A nanobody against a Corynebacterium CopG family regulator

The surface that this nanobody covered was mostly helical and rich in acidic side chains, with hydrophobic patches lying among them. It belonged to a CopG family transcriptional regulator from Corynebacterium, possibly to just one domain of that protein. Every structure and every change in binding described here came from computation, and none was measured.

The target sequence: MSYQDLVAITPATVDLSVASESMAYGDEEGAVIDLLIEAQKSGELSSGMIEAALRCELDRPYIELVEELAREIPS

The starting nanobody: QVQLQESGGGLVQPGGSLRLSCAASGDFSGVNLVGWYRQAPGHQRELVAVKLRLPNAFYTESVKGRFTISRDNARKMVYLQMNSLKPEDTAVYYCNAYSKYTTGGITTRYEYWGQGTQVTVSS

The two are predicted to dock like this:
């Protein structure tokens, strides 16, 4: 699972500009988190996006952030 | 390679404000994430706020709208502005940094922690 795979399931109304800039810096882990935060800002963060992000190769600090964001999705 | 030192903790009344500072030494340019965690007695350490390399920040729900994380790369400083403090904010606050270096195709990752600074909000 990659950042591009996560983008593919992300609603088109989510702003990709910050995540794309992180990718340009070579910070794919940061880009994954940026994408989730932008989806949350637009009210479109889903459990599907969280599950896809957790299947990316993320180091522990990024996994922790994904899990924190997951707790903020309504059950 | 990076050392972190917190300051600015103390005793405040509910509704008060504090600004925590975290001074970094060493190679701060490679730091991808900076953040603040807290731990109250009898509780596990919890994430408070994280500043990503670019404009985004994450805040745990209980502090949103009250706390602001910021990063000054030129001064090698991380800040946590804490407003409208509540008794449940009482904890030891830890500065944290995560860095990633790639040299010759090899990526090395480090996580750094400060010693902690006590924040007490007395009702």
């Amino acid at each position: 699972m990659s950042y591009q795979d996560l983008v593919a399931i992300t609603p088109a109304t989510v702003d990709l500009s910050v995540a794309s800039e992180s990718m340009a810096y070579g910070d794919e882990e940061g880009a994954v988190i940026d994408l989730l935060i932008e989806a949350q800002k637009s009210g479109e963060l889903s459990s599907g996006m969280i599950e896809a992000a957790l299947r990316c190769e993320l180091d522990r600090p990024y996994i922790e952030l994904v899990e924190e964001l997951a707790r903020e999705i309504p059950s | 390679q990076v050392q972190l030192q917190e300051s600015g903790g103390g005793l405040v009344q509910p509704g008060g404000s504090l600004r925590l500072s975290c001074a970094a030494s060493g190679d701060f340019s490679g730091v991808n994430l900076v953040g603040w965690y807290r731990q109250a007695p009898g509780h596990q350490r919890e994430l408070v706020a994280v500043k990503l390399r670019l404009p985004n920040a994450f805040y745990t729900e209980s502090v949103k709208g009250r706390f602001t994380i910021s990063r000054d790369n030129a001064r090698k400083m991380v800040y946590l502005q804490m407003n409208s403090l509540k008794p449940e904010d009482t904890a030891v606050y830890y500065c944290n940094a995560y860095s990633k270096y790639t040299t010759g195709g090899i990526t090395t990752r480090y996580e750094y922690w400060g010693q902690g600074t006590q924040v007490t909000v007395s009702s």

Numbering runs sequentially along each chain and follows no antibody scheme. On the target, the helices offered nonpolar surface at V18, I33, I37, P61, Y62, L65 and L69, and acids at E29, D34, E38, E64, E68 and E72. The loops added D27 and D59. The binder's CDR2 lay across target I33, I37 and L65, its CDR1 and CDR3 met around target Y62, and its framework reached target E64, E68 and E72. Each variant was built on the best design so far, the incumbent, and compared with it.

1. Against the incumbent, L33F+L52M+P55V+Y98T likely lost on binding. Binder F33 extended its reach from target Y62 to P61 and L65, M52 added target G30 to I33, and V55 stayed on target V18. But binder Y98 had hydrogen-bonded to target D59 and lain against D59, P61 and Y62, whereas threonine only grazed P61. Losing that ring may have outweighed the added packing.

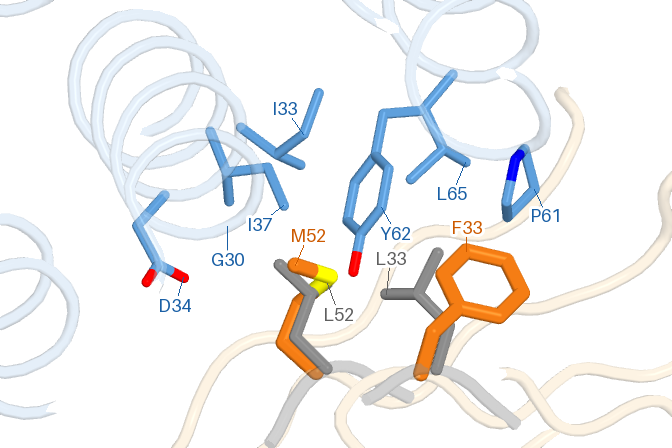
Binder L52M and L33F near target I33, P61, Y62 and L65, with old side chains in gray, new ones in orange and target residues in blue. These views use one predicted model apiece and draw its polar contacts as dashes; the description keeps to bonds found in a majority of the models.

2. With the incumbent as reference, L52D+L54R was predicted to be far worse. Binder L52 had rested on target I33, and aspartate instead put a negative charge beside target D34. Binder R54 formed a salt bridge with D34 and a hydrogen bond to target S22, but gave up leucine's packing on V18, E21 and S22. The polar gains apparently could not pay for lost packing and charge repulsion.

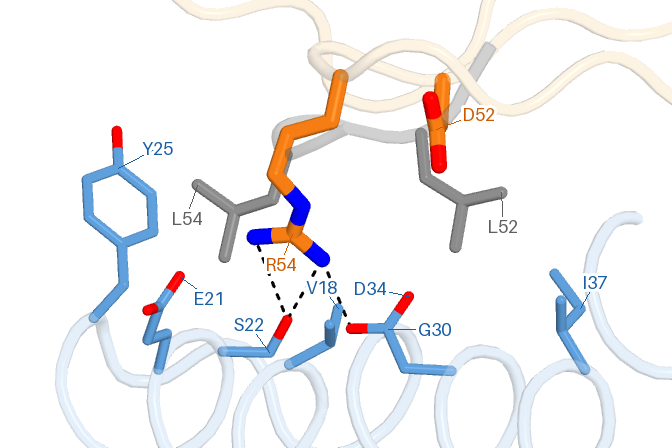
Binder L54R and L52D among target V18, E21, S22 and D34.

3. The predicted consequence of L52T+R53V+Y98V+E111Y for complex formation was a large loss. Binder T52 came off target I33, and V53 hardly reached target Y25. In CDR3, V98 kept only target P61, and Y111 traded a salt bridge with target R60 for packing on P61. Framework Y37 also lost hold of target E64. Too much changed to blame any single replacement.

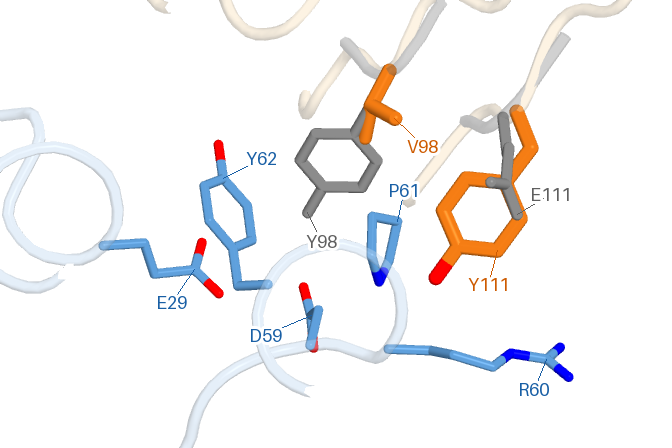
Binder Y98V and E111Y beside target D59, R60, P61 and Y62.

4. The verdict on N32K+R53W+A57L was reduced predicted binding. Binder K32 merely brushed target Y62 and made no salt bridge with nearby D27. W53 lay on target Y25 as arginine had, and L57 stayed as marginal to target I37 as alanine. These similar contacts did not explain the decline.

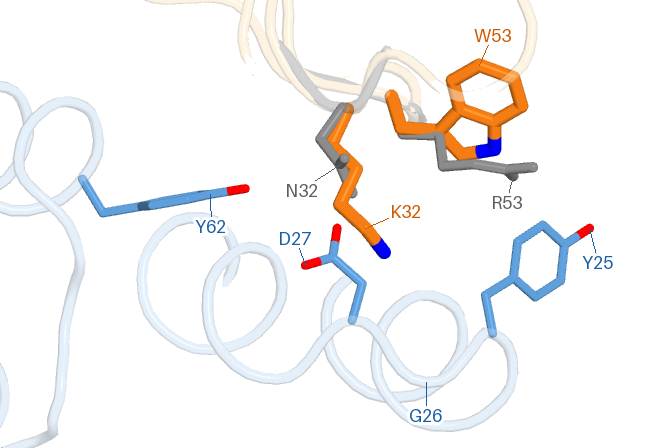
Binder R53W and N32K near target Y25, D27 and Y62.

5. V50Y+R53M likely tied with the incumbent on binding. Binder Y50 kept valine's contact with target L65 and added P61, while M53 took over the packing on target Y25. There seemed to be room for a ring at position 50, but the pair brought no advantage, and the starting design stayed in place.

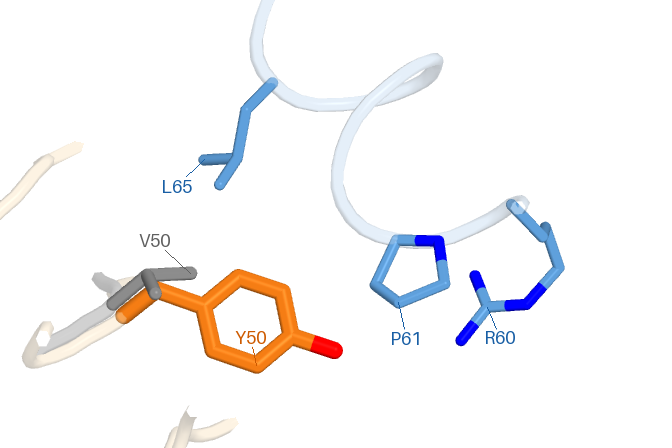
Binder V50Y next to target R60, P61 and L65.

6. Set beside the incumbent, N32R+R53L+T103V came out better in the prediction. In CDR1, binder N32 had only skimmed target D27 and Y62, whereas arginine formed a salt bridge with D27. Binder L53 left target Y25, L54 came off target V18, and V103 had no lasting contact. The new charge pair was the most plausible source of the gain, though it was not tested alone. All three replacements were carried forward.

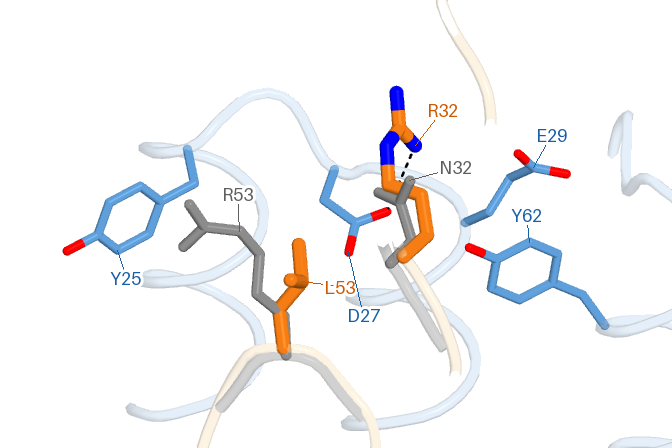
Binder N32R and R53L near target Y25, D27 and E29.

7. For complex formation, F58N+Y59L meant a large predicted loss. Binder F58 had covered target L65, E68 and L69, and asparagine abandoned that patch. Binder L59 moved onto target I37, L65 and L69, but binder N56 lost its hydrogen bond to target D34, and P55 and Y37 lost packing. This suggested that a neighboring leucine could not replace the ring without disturbing the interface.

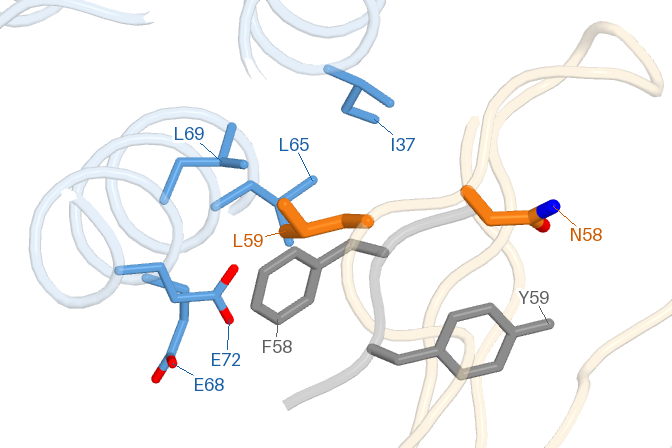
Binder F58N and Y59L with target I37, L65, E68 and L69.

8. On R32L+A57S, the computed verdict was reduced binding. Leucine at binder position 32 could not pair with target D27, and S57 remained at the fringe of target I37. Elsewhere, binder L52 lost target G30, and K100 lost a salt bridge it had been making with target D59. The result supported a role for the arginine.

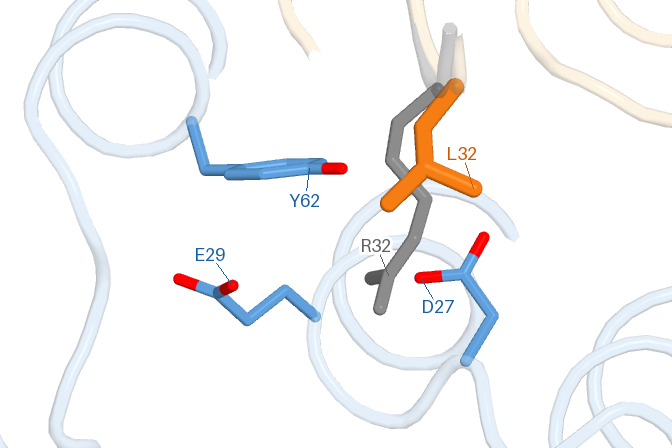
Binder R32L beside target D27, E29 and Y62.

9. Against the incumbent, L33D+Y98S likely lost on binding by a wide margin. Binder L33 and Y98 had both pressed on target P61 and Y62, with the tyrosine also hydrogen-bonding to D59. The variant could not be placed reliably, so its contacts were unknown. Small polar side chains, one of them acidic, were presumably poor cover for a hydrophobic patch ringed by acids.

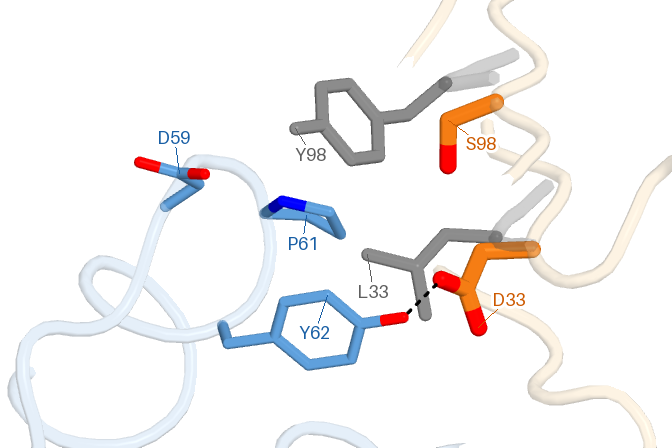
Binder L33D and Y98S with target D59, P61 and Y62.

10. L53R+Y59N was computed to be about equivalent to the incumbent. The restored binder R53 lay on target Y25 again, and L54 regained target V18, while N59 was as peripheral to target E72 as tyrosine had been. The tie hinted that leucine at 53 had mattered little in variant 6. Neither replacement was kept.

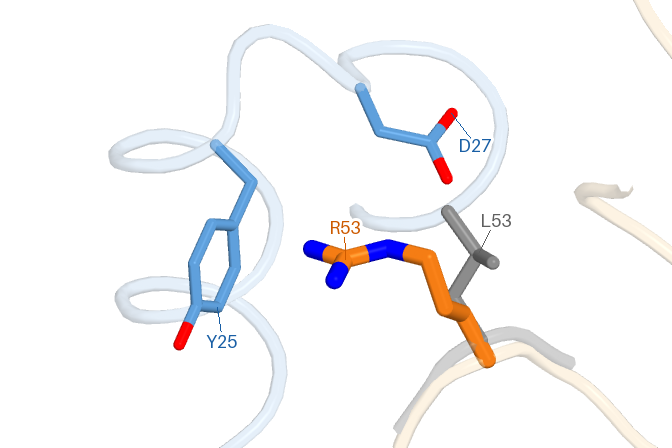
Binder L53R near target Y25 and D27.

11. The modelled consequence of A57K+F58W for complex formation was a gain. Binder W58 preserved the packing on target L65, E68 and L69 and added a hydrogen bond to E72, which an indole can donate and a phenyl ring cannot. Framework Y37 gained a hydrogen bond to target R60. Binder K57 scarcely met target I37, though its charge may have suited the acidic surface. Both replacements entered the incumbent.

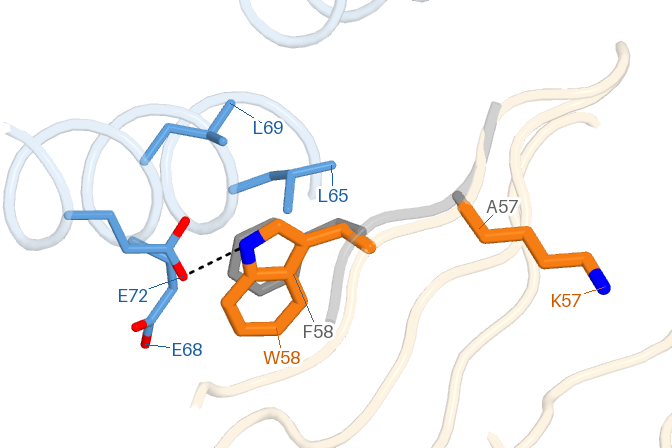
Binder F58W and A57K with target L65, E68, L69 and E72.

12. The verdict on L52G+N56G+K100L was greatly reduced predicted binding. Binder N56 had hydrogen-bonded to target D34, E38 and K41 and leaned on I37, and glycine kept none of this. Binder L52's packing on target I33 and K100's salt bridge with target E29 also vanished. The nanobody settled into a different pose, with L100 on target I37, probably because several anchors had gone at once.

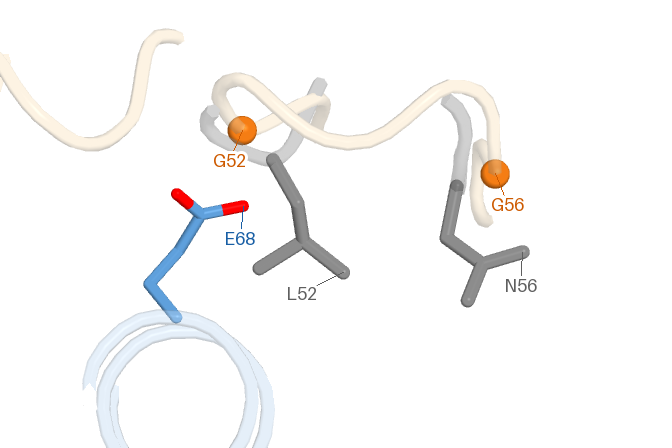
Binder N56G and L52G with target E68, the old binder laid onto the new pose.

13. Compared with the incumbent, L52I+K57E likely lost on binding. Binder I52 still sat against target I33, and E57, like lysine, only grazed target I37, so the contacts offered no clear explanation. Reversing a charge near an acidic surface could have hurt, as could isoleucine's different branching.

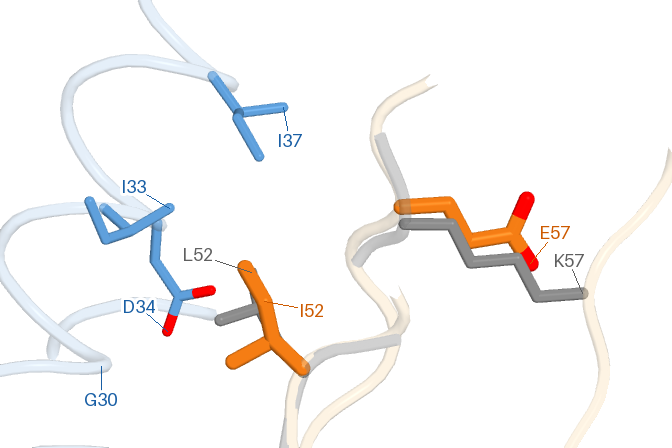
Binder L52I and K57E near target I33, D34 and I37.

14. With L54K+W58Y+Y59R+K100W, the prediction was far worse than for the incumbent. The replacements removed the binder leucine on target E21, S22 and Y25, the indole that bonded to target E72, and the lysine paired with target E29. No trustworthy pose emerged, so the damage could not be traced to any one of them.

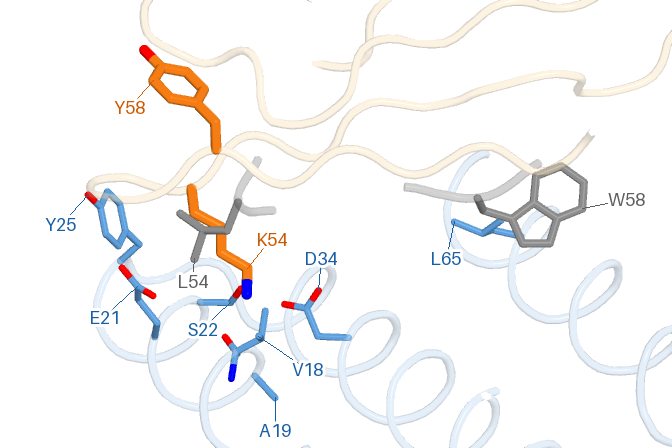
Binder W58Y and L54K with target S22, Y25 and L65, the variant laid onto the earlier design's pose.

15. For V34T+L54G+Y101S+Y110E, the predicted effect on complex formation was a gain. Binder positions 34, 101 and 110 had no persistent target contact before or after, and G54 gave up leucine's packing on target E21, S22 and Y25. The contacts therefore did not account for the improvement. Glycine may have eased the CDR2 turn, but that was conjecture. All four replacements were carried forward.

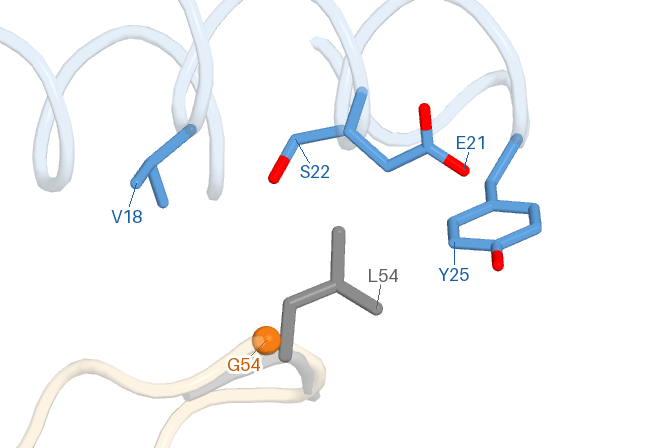
Binder L54G near target V18, E21, S22 and Y25.

16. The verdict on T108N+R109K was essentially unchanged predicted binding. Binder position 108 stayed clear of the target, and K109 barely reached target D59, where arginine had formed a salt bridge. That bridge appeared dispensable, at least with a positive charge still nearby. The incumbent remained.

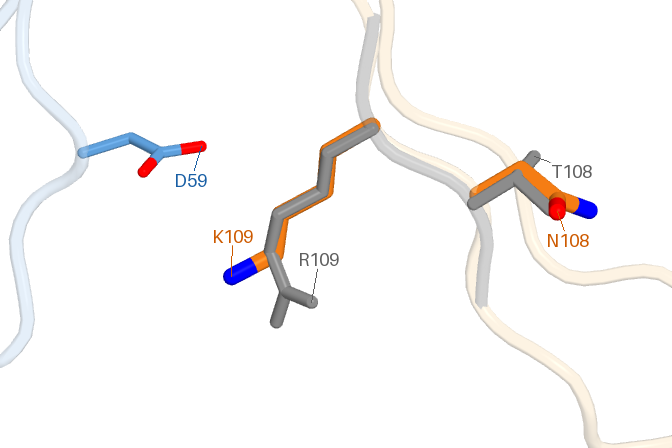
Binder R109K and T108N with target D59.

17. Against the incumbent, R32Q+L33Q+K57N likely lost on binding. Binder Q32 gave up both the packing and the salt bridge with target D27, and Q33 kept target Y62 but lost P61. N57 remained marginal to target I37. Weaker CDR1 contacts and less positive charge were both plausible causes.

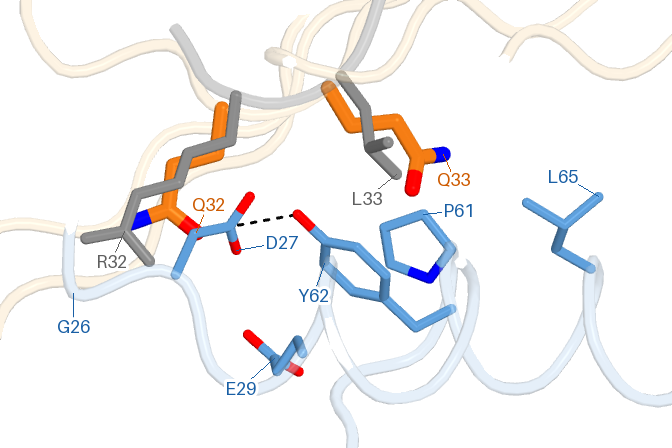
Binder L33Q and R32Q near target D27, P61 and Y62.

18. Relative to the incumbent, L52D+K57R was modelled as far worse. Binder D52 again faced the negative charge of target D34, where leucine had packed on G30 and I33. Binder R32's packing on target D27 and Y37's hydrogen bond to target R60 were lost too. Because R57 kept lysine's charge and its glancing contact, the aspartate was the likelier cause, in agreement with variant 2.

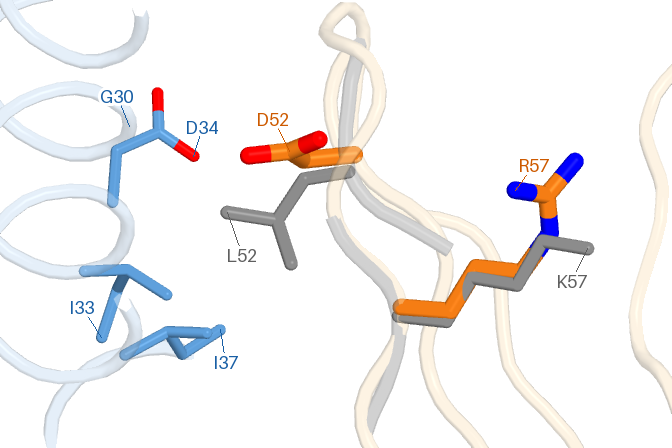
Binder L52D and K57R near target G30, I33 and D34.

The best design overall was variant 15, which combined N32R+V34T+R53L+L54G+A57K+F58W+Y101S+T103V+Y110E. It was predicted to bind far better than the starting nanobody, and its interface was modelled with confidence.

Its sequence: QVQLQESGGGLVQPGGSLRLSCAASGDFSGVRLTGWYRQAPGHQRELVAVKLLGPNKWYTESVKGRFTISRDNARKMVYLQMNSLKPEDTAVYYCNAYSKSTVGGITTREEYWGQGTQVTVSS

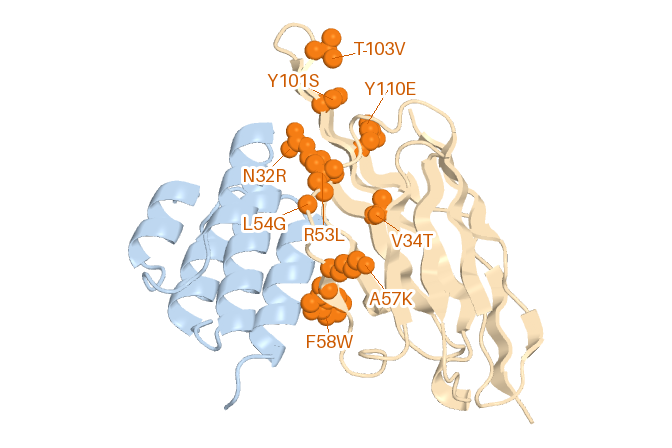
The whole final complex, with the target in pale blue, the binder in pale orange and the side chains that differ from the start as orange spheres.

What the predictions favored was hydrophobic cover for this target's nonpolar patches, with charged and hydrogen-bonding partners around them. The cover came from binder L52 on target G30 and I33, from L33 and Y98 on target P61 and Y62, and from an aromatic ring at 58 on target L65 and L69, where tryptophan could also bond to E72. Every variant that replaced L33, L52 or Y98 did worse, though always in company with other replacements.

The favored polar partners were binder R32 for target D27, N56 for target D34, E38 and K41, K100 for target E29, and E111 for target R60. Framework Y37 and K64, never varied, held target E64 and E72 respectively. Binder positions 50, 53, 59 and 109 tolerated some change, and position 54 needed no side chain in the best design.

The predictions argued most clearly against an acid at binder position 52, against small or polar residues at 33, 58 and 98, and against surrendering the arginine at 32. Extra contacts or positive charge alone were not enough, and the designs that advanced all kept the central hydrophobic patches covered.